# Fitting a nanobody to the sheet face of ribosomal protein bS6

An exposed β-sheet poses an awkward chemical problem when greasy and charged side chains sit next to each other. A binder has to cover the hydrophobic ones without stripping water from charges it cannot pair. The site here, on small ribosomal subunit protein bS6 from Bacillota, was such a surface: strands carrying methionine, leucine and aromatic rings among glutamate and arginine, with a tyrosine-bearing loop alongside.

Target sequence: MRAYELMYIIRPDLDDEAINDVIEKFNQLIANNGGEVVNVNRWGKRRLAYEIDDYREGYYVLEHFNGEPATERELERVLKITDAIIRHLITKKE

Starting nanobody: QVQLQESGGGLVQAGGSLRLSCVASGRGAFIFMAVWFRQAPGKERKFVAAIMGGGIDYAESVKGRFTISRDNAKNTVHLQMNSLKPEDTAVYYCHSLIRADYEEYWGKGTQVTVSS

Here is the predicted structure of the unmutated complex.
């Protein structure tokens, strides 16, 4: 397994329950694809550096997970097609 | 400590090109998200271009002329500026979210001057 870092920004107009559902969805996706979530740090709503799709803020989530290249690929694919996700970035940790 | 440094500015004739660089330095410095802003004398700081993961955005005034990219191996973000116009004259600032402490930083800026 390799160590990864995931940051994603959830649209701010979802309620707390919907935000929790989004986070749970991706945690389950990692687990179902050969990965293991190490920690989840909810930064909460933060002002964006610039306006994205008429949003001026977003709900930031930072996660560390262990996984395989296939874990990363599937996570990337689903993040890209999930409407609730404004932006995301997966990186390998040193 | 984490620092951002812009480079690549200068004086260029209209129609010319410049390539700006934004380099993060310091322990564990990795650029998560980078935004280029510019500020002309006496005017507000304005958005130019941004990159985070696969998401790239441009201000309408620079679409088709400017290209933002990143080089993860060198922890560098570039702004390739083609077909420069006098209206592009400004100080260009890099604003980035950095992994080391997950804080946002501003560079000191690099002057771009486009003569007619």
């Amino acid at each position: 397994m390799r160590a990864y870092e995931l940051m994603y920004i959830i649209r701010p107009d979802l309620d707390d329950e919907a935000i929790n559902d989004v986070i749970e969805k991706f945690n389950q996706l990692i687990a179902n694809n050969g990965g293991e979530v190490v920690n989840v740090n909810r930064w909460g709503k933060r002002r964006l550096a610039y306006e994205i799709d008429d949003y001026r803020e977003g709900y930031y989530v930072l996660e560390h997970f262990n996984g395989e290249p296939a874990t990363e690929r599937e996570l990337e694919r689903v993040l890209k097609i999930t409407d609730a996700i404004i932006r995301h970035l997966i990186t390998k940790k040193e | 400590q984490v620092q951002l440094q812009e480079s690549g500015g200068g004086l260029v004739q209209a129609g010319g090109s410049l390539r700006l660089s934004c380099v993060a330095s310091g322990r564990g410095a990795f650029i998560f998200m980078a935004v280029w802003f510019r500020q002309a004398p006496g005017k507000e700081r304005k958005f130019v271009a941004a990159i985070m993961g696969g998401g790239i955005d441009y201000a309408e005034s620079v679409k088709g002329r400017f290209t933002i990219s990143r080089d993860n191996a060198k922890n560098t973000v570039h702004l390739q500026m083609n077909s420069l116009k006098p209206e592009d004259t400004a100080v260009y600032y890099c604003h980035s979210l950095i992994r080391a402490d997950y804080e946002e930083y501003w560079g000191k800026g690099t002057q771009v001057t486009v003569s007619s």

All structures and binding effects below were predicted by computer, not measured in a laboratory. Numbering runs sequentially along each chain, with no antibody scheme. A script chose the swaps, and each step was made on and compared with the best design so far, called the reference.

In the starting model, the nanobody's F32, M52 and L97 gathered around target M7, while its V35, F47, A50 and D57 surrounded target Y50. Binder D57, R99 and E104 formed salt bridges with target R87, E5 and R46, respectively.

## G55V

The predicted binding outcome for G55V, with the starting design as the reference, was a wash. Glycine at this CDR2 position only grazed target R87, whereas valine rested against it. Arginine offers a hydrocarbon stem to lean on, but the added contact brought no clear benefit, and glycine stayed.

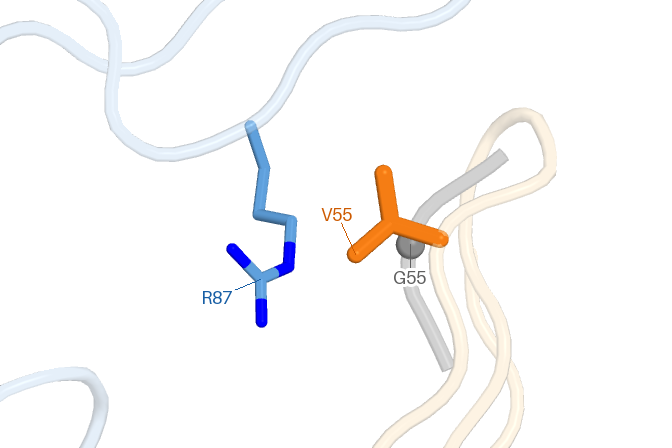
G55V beside target R87, with the old side chain gray, the new one orange and target residues blue, as in all the close-ups. Throughout, dashed lines are the polar contacts of just the one model drawn; some don't hold up in repeat predictions, and the text doesn't count them.

## E104Y

According to the prediction, the E104Y variant bound better than the reference. This CDR3 position gave up its salt bridge to target R46, and the tyrosine instead lay against target A49 and hydrogen-bonded to target Y60. Binder M52 lost contact with target I9. Exposed salt bridges compete with water and are often worth little, so a ring that covered surface and placed a hydroxyl was plausibly the better trade. E104Y was carried forward.

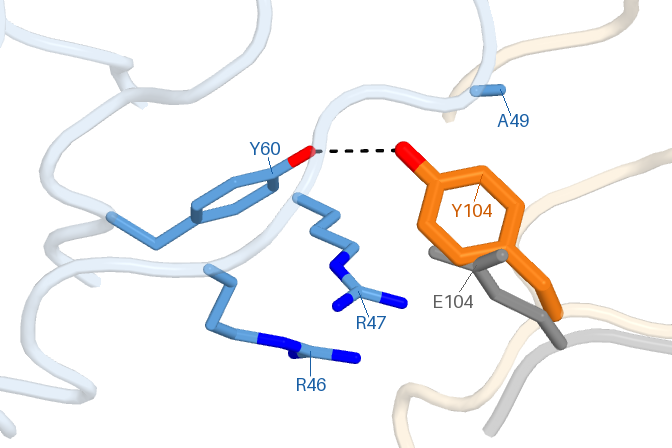
E104Y with target R46, R47, A49 and Y60.

## F32L + Y102F

Judged against the reference, F32L + Y102F weakened predicted binding. In CDR1, L32 kept target M7 and L89 but no longer reached E5. In CDR3, F102 lost tyrosine's hydrogen bond to target E5 and added contact with Y60, while keeping M7, W43, L62 and a backbone hydrogen bond to R46.

Binder F30 also left target L89, and binder R99 lost its hydrogen bond to target T91. Both swaps withdrew a contact from target E5, which may have mattered, but neither could be blamed alone.

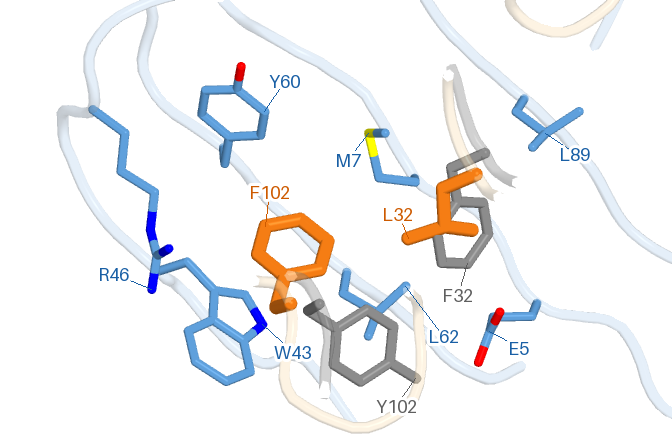
F32L + Y102F with target E5, M7, W43, R46, Y60, L62 and L89.

## G53L

Next came G53L, which worsened binding in the model. The CDR2 glycine had only brushed target H88 and L89, while leucine reached M7, I9, R87, H88 and L89. Its neighbours paid for this: binder M52 shifted from target M7 and H88 to Y50 and I52, and binder F30 lost target L89. The leucine apparently displaced existing packing, so its new contacts were no net gain.

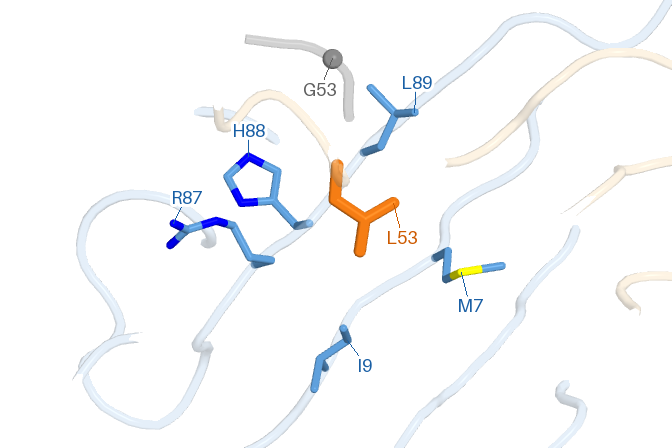
G53L with target M7, I9, R87, H88 and L89, the old binder laid onto the new pose.

## F32Y + Y104E

F32Y + Y104E came out as a worse predicted binder. Y32 hydrogen-bonded to target E5 and kept M7 and L89. The restored E104 lost tyrosine's contacts with target A49 and Y60 and merely skimmed R46 and R47, without recovering its salt bridge. Binder M52 traded target H88 for I9. Undoing the earlier gain at 104 could explain the result, leaving the value of Y32 unsettled.

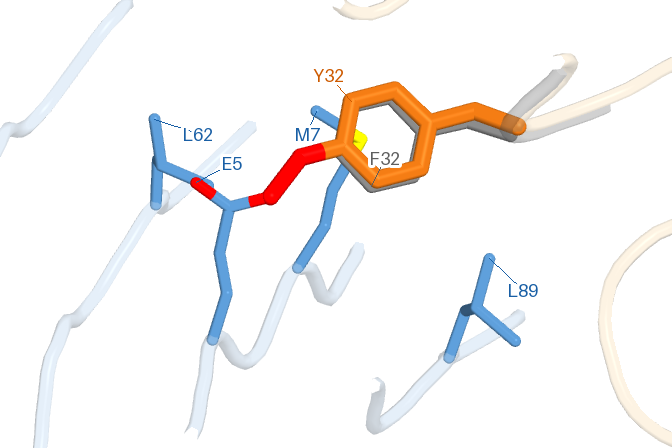
F32Y with target E5, M7, L62 and L89.

## F32T + R99K

For F32T + R99K, the predicted outcome was a large loss against the reference. The variant could not be placed reliably, so its contacts were unknown. F32 had covered target E5, M7 and L89. In CDR3, R99 had paired with target E5 and hydrogen-bonded to T91, despite the like charge of K93 nearby. Threonine offers far less hydrophobic surface, and lysine lacks arginine's spread of hydrogen-bond donors; either could have hurt.

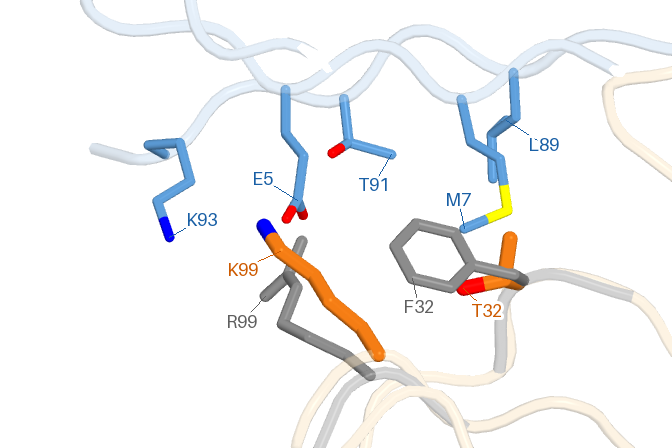
F32T + R99K laid onto the earlier design's pose, with target E5, M7, L89, T91 and K93.

## F32L + M33E

The prediction had F32L + M33E binding better than the reference, and both CDR1 swaps were carried forward. The contacts did not explain why. L32 kept only target L89, losing E5 and M7, and binder F30 lost target L89. M33 had lightly touched target I9, Y50 and R87, and E33 was just as marginal beside A49 and Y50. A negative charge might suit this arginine-rich neighbourhood, but no salt bridge appeared and M33E was not tested alone.

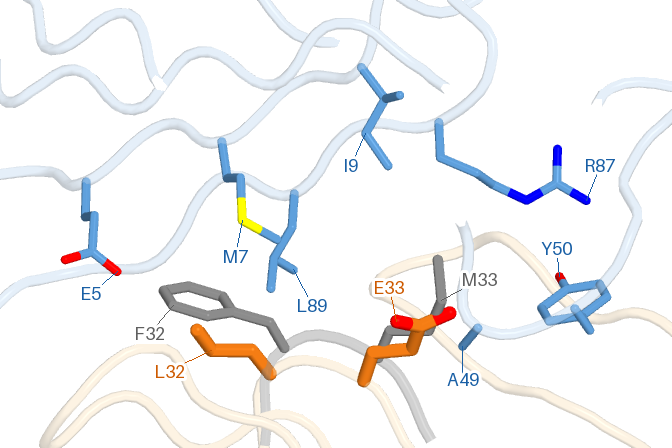
F32L + M33E with target E5, M7, I9, A49, Y50, R87 and L89.

## Y104V

Set against the new reference, Y104V reduced predicted binding. Tyrosine had rested on target A49, whereas valine made no lasting contact, and added packing between binder R99 and target E5 did not compensate. Together with the glutamate results, this suggested that 104 needed the reach and flat surface of a ring, beyond simply being uncharged.

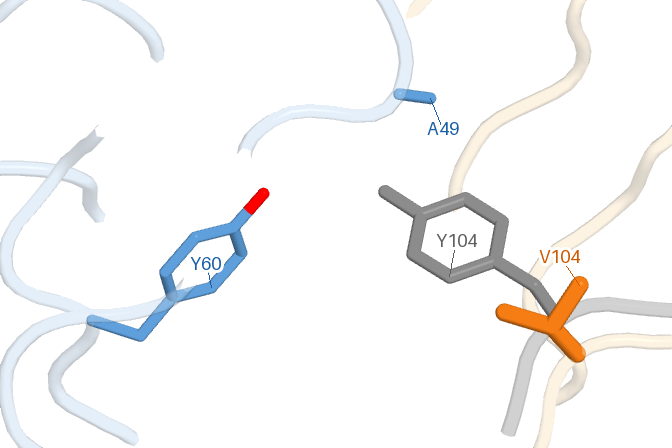
Y104V with target A49 and Y60.

## Y102I

Then there was Y102I, which lowered modelled binding. Isoleucine still met target W43 and L62 and made a backbone hydrogen bond to R46, but it lost both the packing and the hydrogen bond with E5. Binder M52 picked up target R87. A short, branched side chain probably filled this broad patch less well than a ring, although the hydroxyl had been removed at the same time.

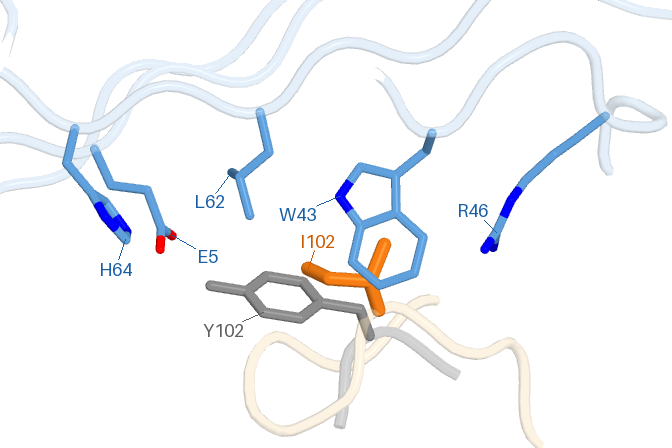
Y102I with target E5, W43, R46, L62 and H64.

## D57M

D57M was, by the prediction, a far worse binder. The CDR2 aspartate had lain against target Y50, hydrogen-bonded to it and formed a salt bridge with R87. Methionine offered only nonpolar contact with target Y50 and I52.

Binder E33 took over both polar interactions and binder M52 gained target R87, yet this did not rescue the design. The site seemed to want a carboxylate delivered from position 57 specifically.

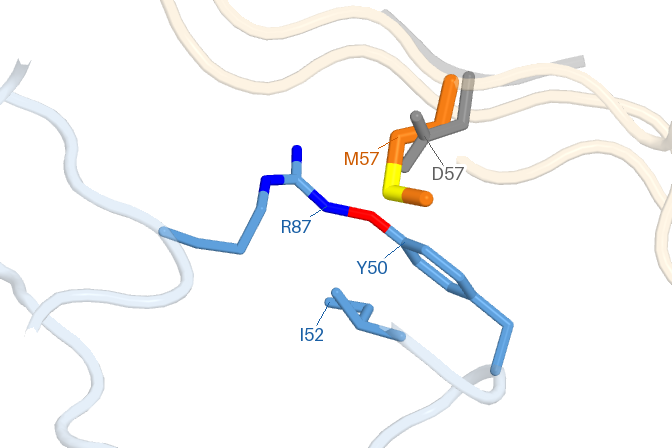
D57M with target Y50, I52 and R87.

## Y102N + Y104K

The computed outcome for Y102N + Y104K, relative to the reference, was a heavy loss. No trustworthy complex emerged. The pair removed the CDR3 rings that had met target E5, W43 and L62 from position 102 and A49 from 104. Asparagine is a poor cover for hydrophobic surface, and lysine may have been repelled by target R46 and R47, but the effects could not be separated.

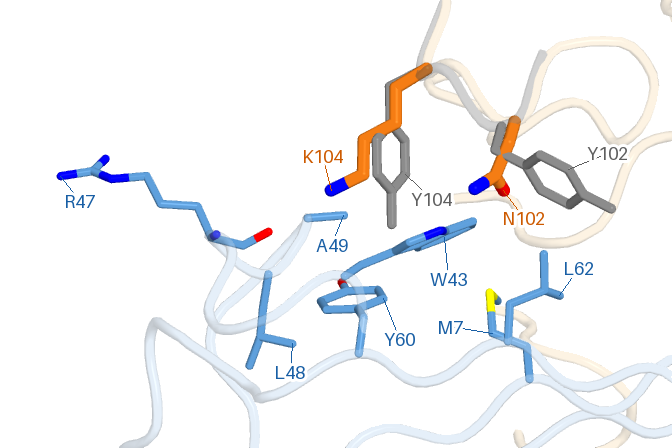
Y102N + Y104K laid onto the earlier design's pose, with target M7, W43, R47, L48, A49, Y60 and L62.

## R99S + Y102L

According to the model, R99S + Y102L bound far worse than the reference. S99 was barely within reach of target E5 and L62, and arginine's salt bridge to E5 and hydrogen bond to T91 were gone. L102 met target W43 and made a backbone hydrogen bond to R46, but lost E5 and L62.

New contacts from binder L32 to target M7, and from binder M52 to target I9 and R87, did not make up for it. Target E5 had lost its polar partners at both positions, a likely part of the cost.

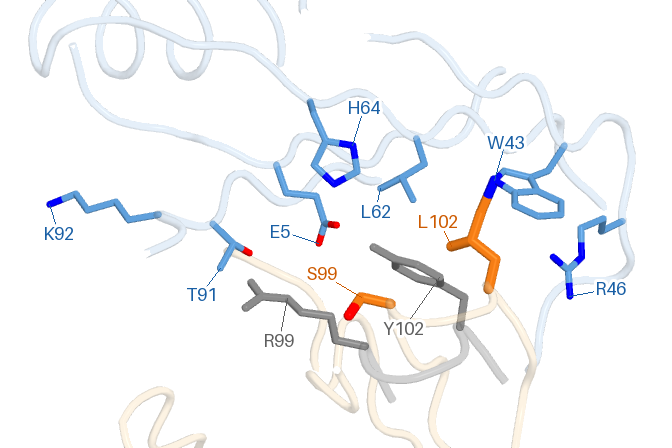
R99S + Y102L with target E5, W43, R46, L62, H64, T91 and K92.

## A50N

Compared with the reference, A50N sharply diminished predicted binding. The binder's alanine, in CDR2, had sat against target Y50. Asparagine kept that contact and even added a hydrogen bond, so the contacts alone did not account for the drop. Possibly the larger amide crowded the space around the tyrosine, or shedding its water cost more than the bond repaid.

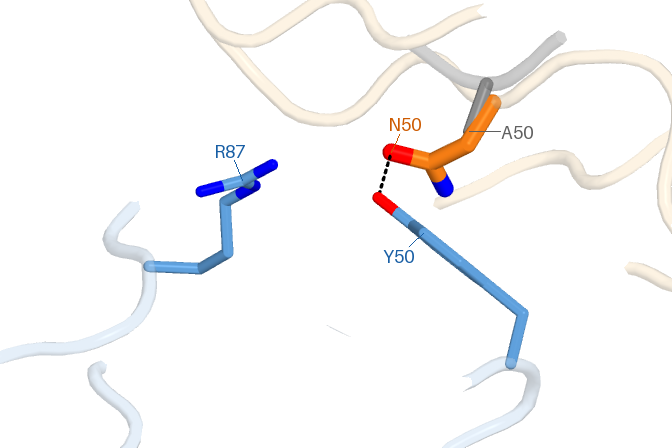
Binder A50N with target Y50 and R87.

## D57N + L97I

Take D57N + L97I next, which made predicted binding much worse. Its position on the target was too uncertain to read contacts from. D57 had engaged target Y50 and R87, and L97 in CDR3 had touched target M7. Asparagine cannot form the salt bridge, which fitted the D57M result, but isoleucine's different branching could also have disturbed the packing.

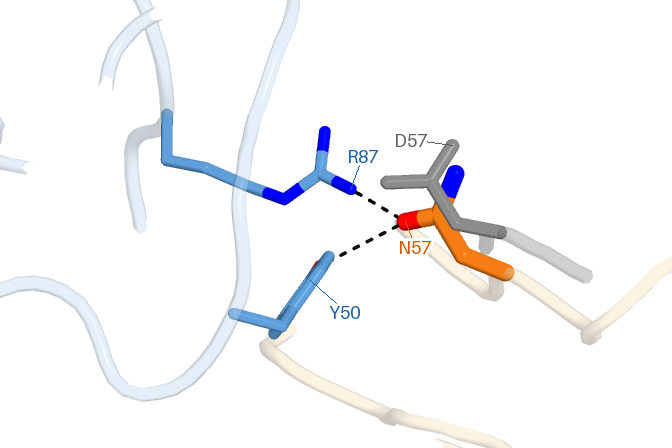
D57N with target Y50 and R87.

## G55A

G55A registered as a better predicted binder and was carried forward. Glycine had no stable target contact in this reference, whereas alanine leaned on target R87, and binder M52 joined it there. A methyl group may have added contact while steadying the loop. Valine had also reached target R87 without a gain, so smaller may be better here, though it was tested in an earlier background.

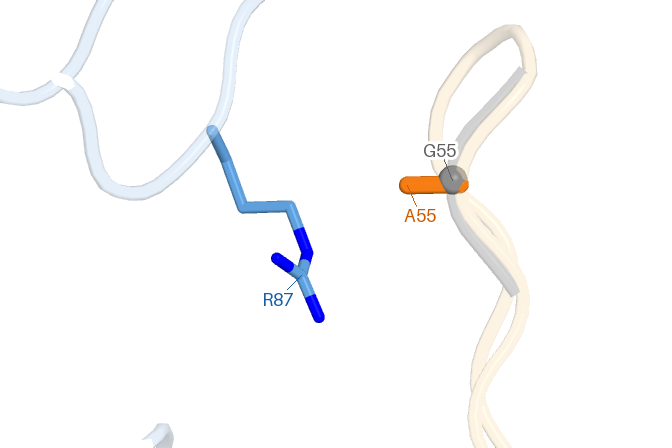
G55A with target R87.

## E33Y + V35L

With the updated reference as the comparison, E33Y + V35L was a large predicted loss. Y33 hydrogen-bonded to target Y50, which glutamate had only grazed. L35, also in CDR1, extended valine's contact with target Y50 to include A49. Those added contacts did not explain the decline. Both side chains grew beside the same target loop, so crowding was possible, as was a cost from losing the negative charge.

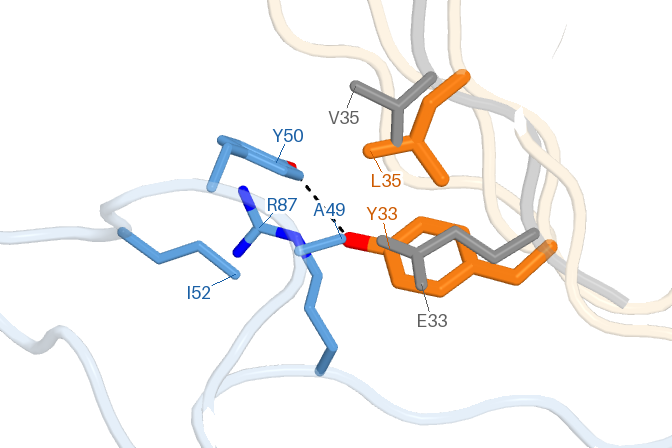
E33Y + V35L with target A49, Y50, I52 and R87.

## L32F + Y102F

The L32F + Y102F variant was predicted to bind better than the reference, and both swaps were kept. Where leucine had met only target L89, F32 spanned E5, M7, L62 and L89. F102 gave up target E5, including the hydrogen bond, but added M7 and Y60 while holding W43, L62 and the backbone bond to R46. Binder Y104 gained packing against target Y60, and binder M52 lost target L89.

Both rings now shared target M7 and L62, suggesting a continuous hydrophobic cluster. Y102F had earlier been part of a loss alongside L32, so its value may depend on its neighbours. Neither swap was isolated.

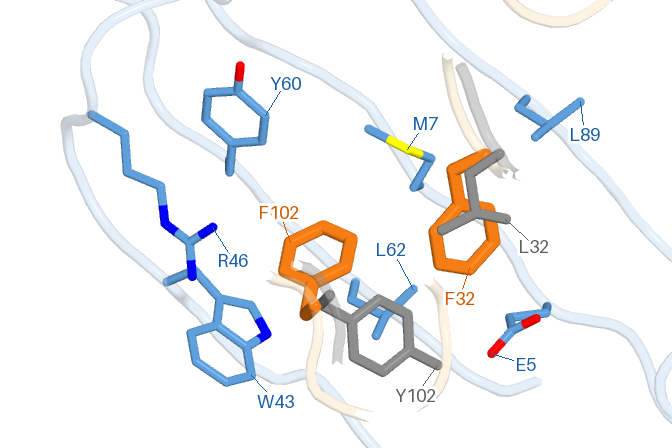
L32F + Y102F with target E5, M7, W43, R46, Y60, L62 and L89.

## F30I + F102Y

Judged against that reference, F30I + F102Y greatly weakened computed binding. In CDR1, I30 failed to hold the contact that F30 had made with target T91. Y102 regained target E5 and its hydrogen bond, but lost M7, Y60 and the backbone bond to R46. Binder F32 left target L62 and binder Y104 stopped packing against target Y60, although binder M52 recovered target L89. The loosened cluster and the missing ring at 30 were both plausible causes.

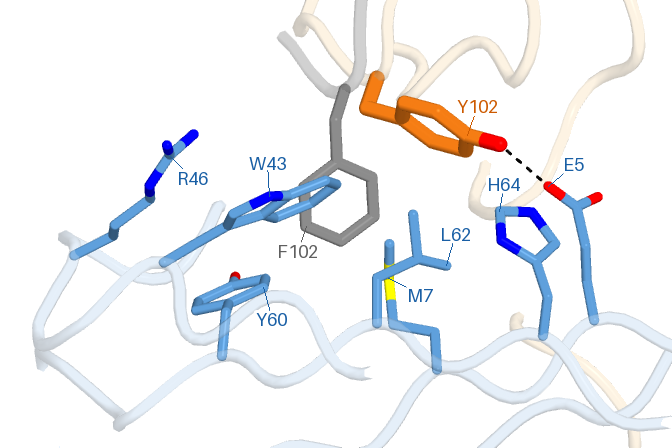
F102Y with target E5, M7, W43, R46, Y60, L62 and H64.

## A50N + D101L

Consider A50N + D101L, which left predicted binding far worse and gave no dependable binding geometry. Binder A50 had rested against target Y50, while D101 in CDR3 had only brushed target W43. A50N had already been very costly alone, so this step said little about leucine at 101.

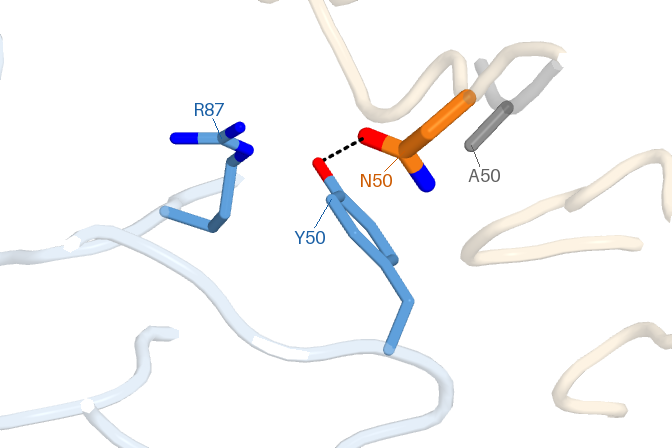
Binder A50N with target Y50 and R87.

## The resulting design

The best design overall was the one reached with L32F + Y102F. It differed from the start by M33E + G55A + Y102F + E104Y, with position 32 back at phenylalanine. Its predicted binding was far better than the start's, and its interface was modelled with confidence.

Final nanobody: QVQLQESGGGLVQAGGSLRLSCVASGRGAFIFEAVWFRQAPGKERKFVAAIMGGAIDYAESVKGRFTISRDNAKNTVHLQMNSLKPEDTAVYYCHSLIRADFEYYWGKGTQVTVSS

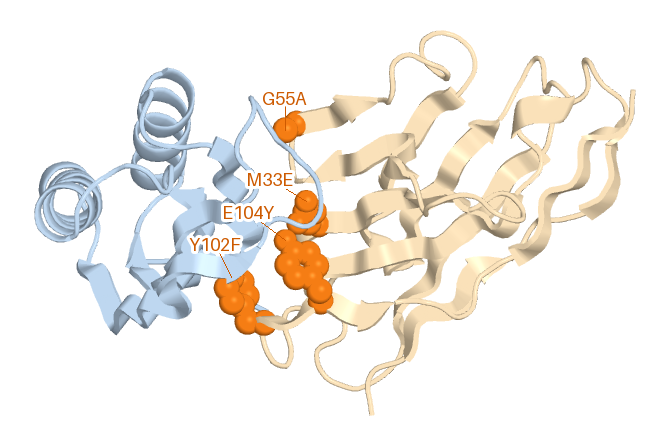
The whole final complex, with the target pale blue, the binder pale orange and side chains that differ from the start as orange spheres.

## What this target wants from a binder

The predictions favored aromatic cover across the sheet. Binder F32 and F102 together covered target M7, W43, Y60, L62 and L89, with binder M52 and L97 also meeting M7. Binder Y104 extended that cover to target A49 and Y60 and outperformed both glutamate and valine. Binder F30 covered target T91, though its contribution was never isolated.

They also favored a carboxylate at binder 57 for target Y50 and R87 and, on evidence from paired swaps only, arginine at 99 for target E5. Small side chains suited CDR2: alanine at 50 and 55, and glycine at 53. Binder V35 and F47 completed the seat for target Y50, while E33 was retained without a clear contact role.

The predictions argued against extra bulk around target Y50 or at binder 53, against removing the charge at 57, and against replacing the rings at 102 and 104 with smaller or aliphatic side chains. An added hydrogen bond or contact was no guarantee of better predicted binding, particularly when neighbouring residues lost their own packing.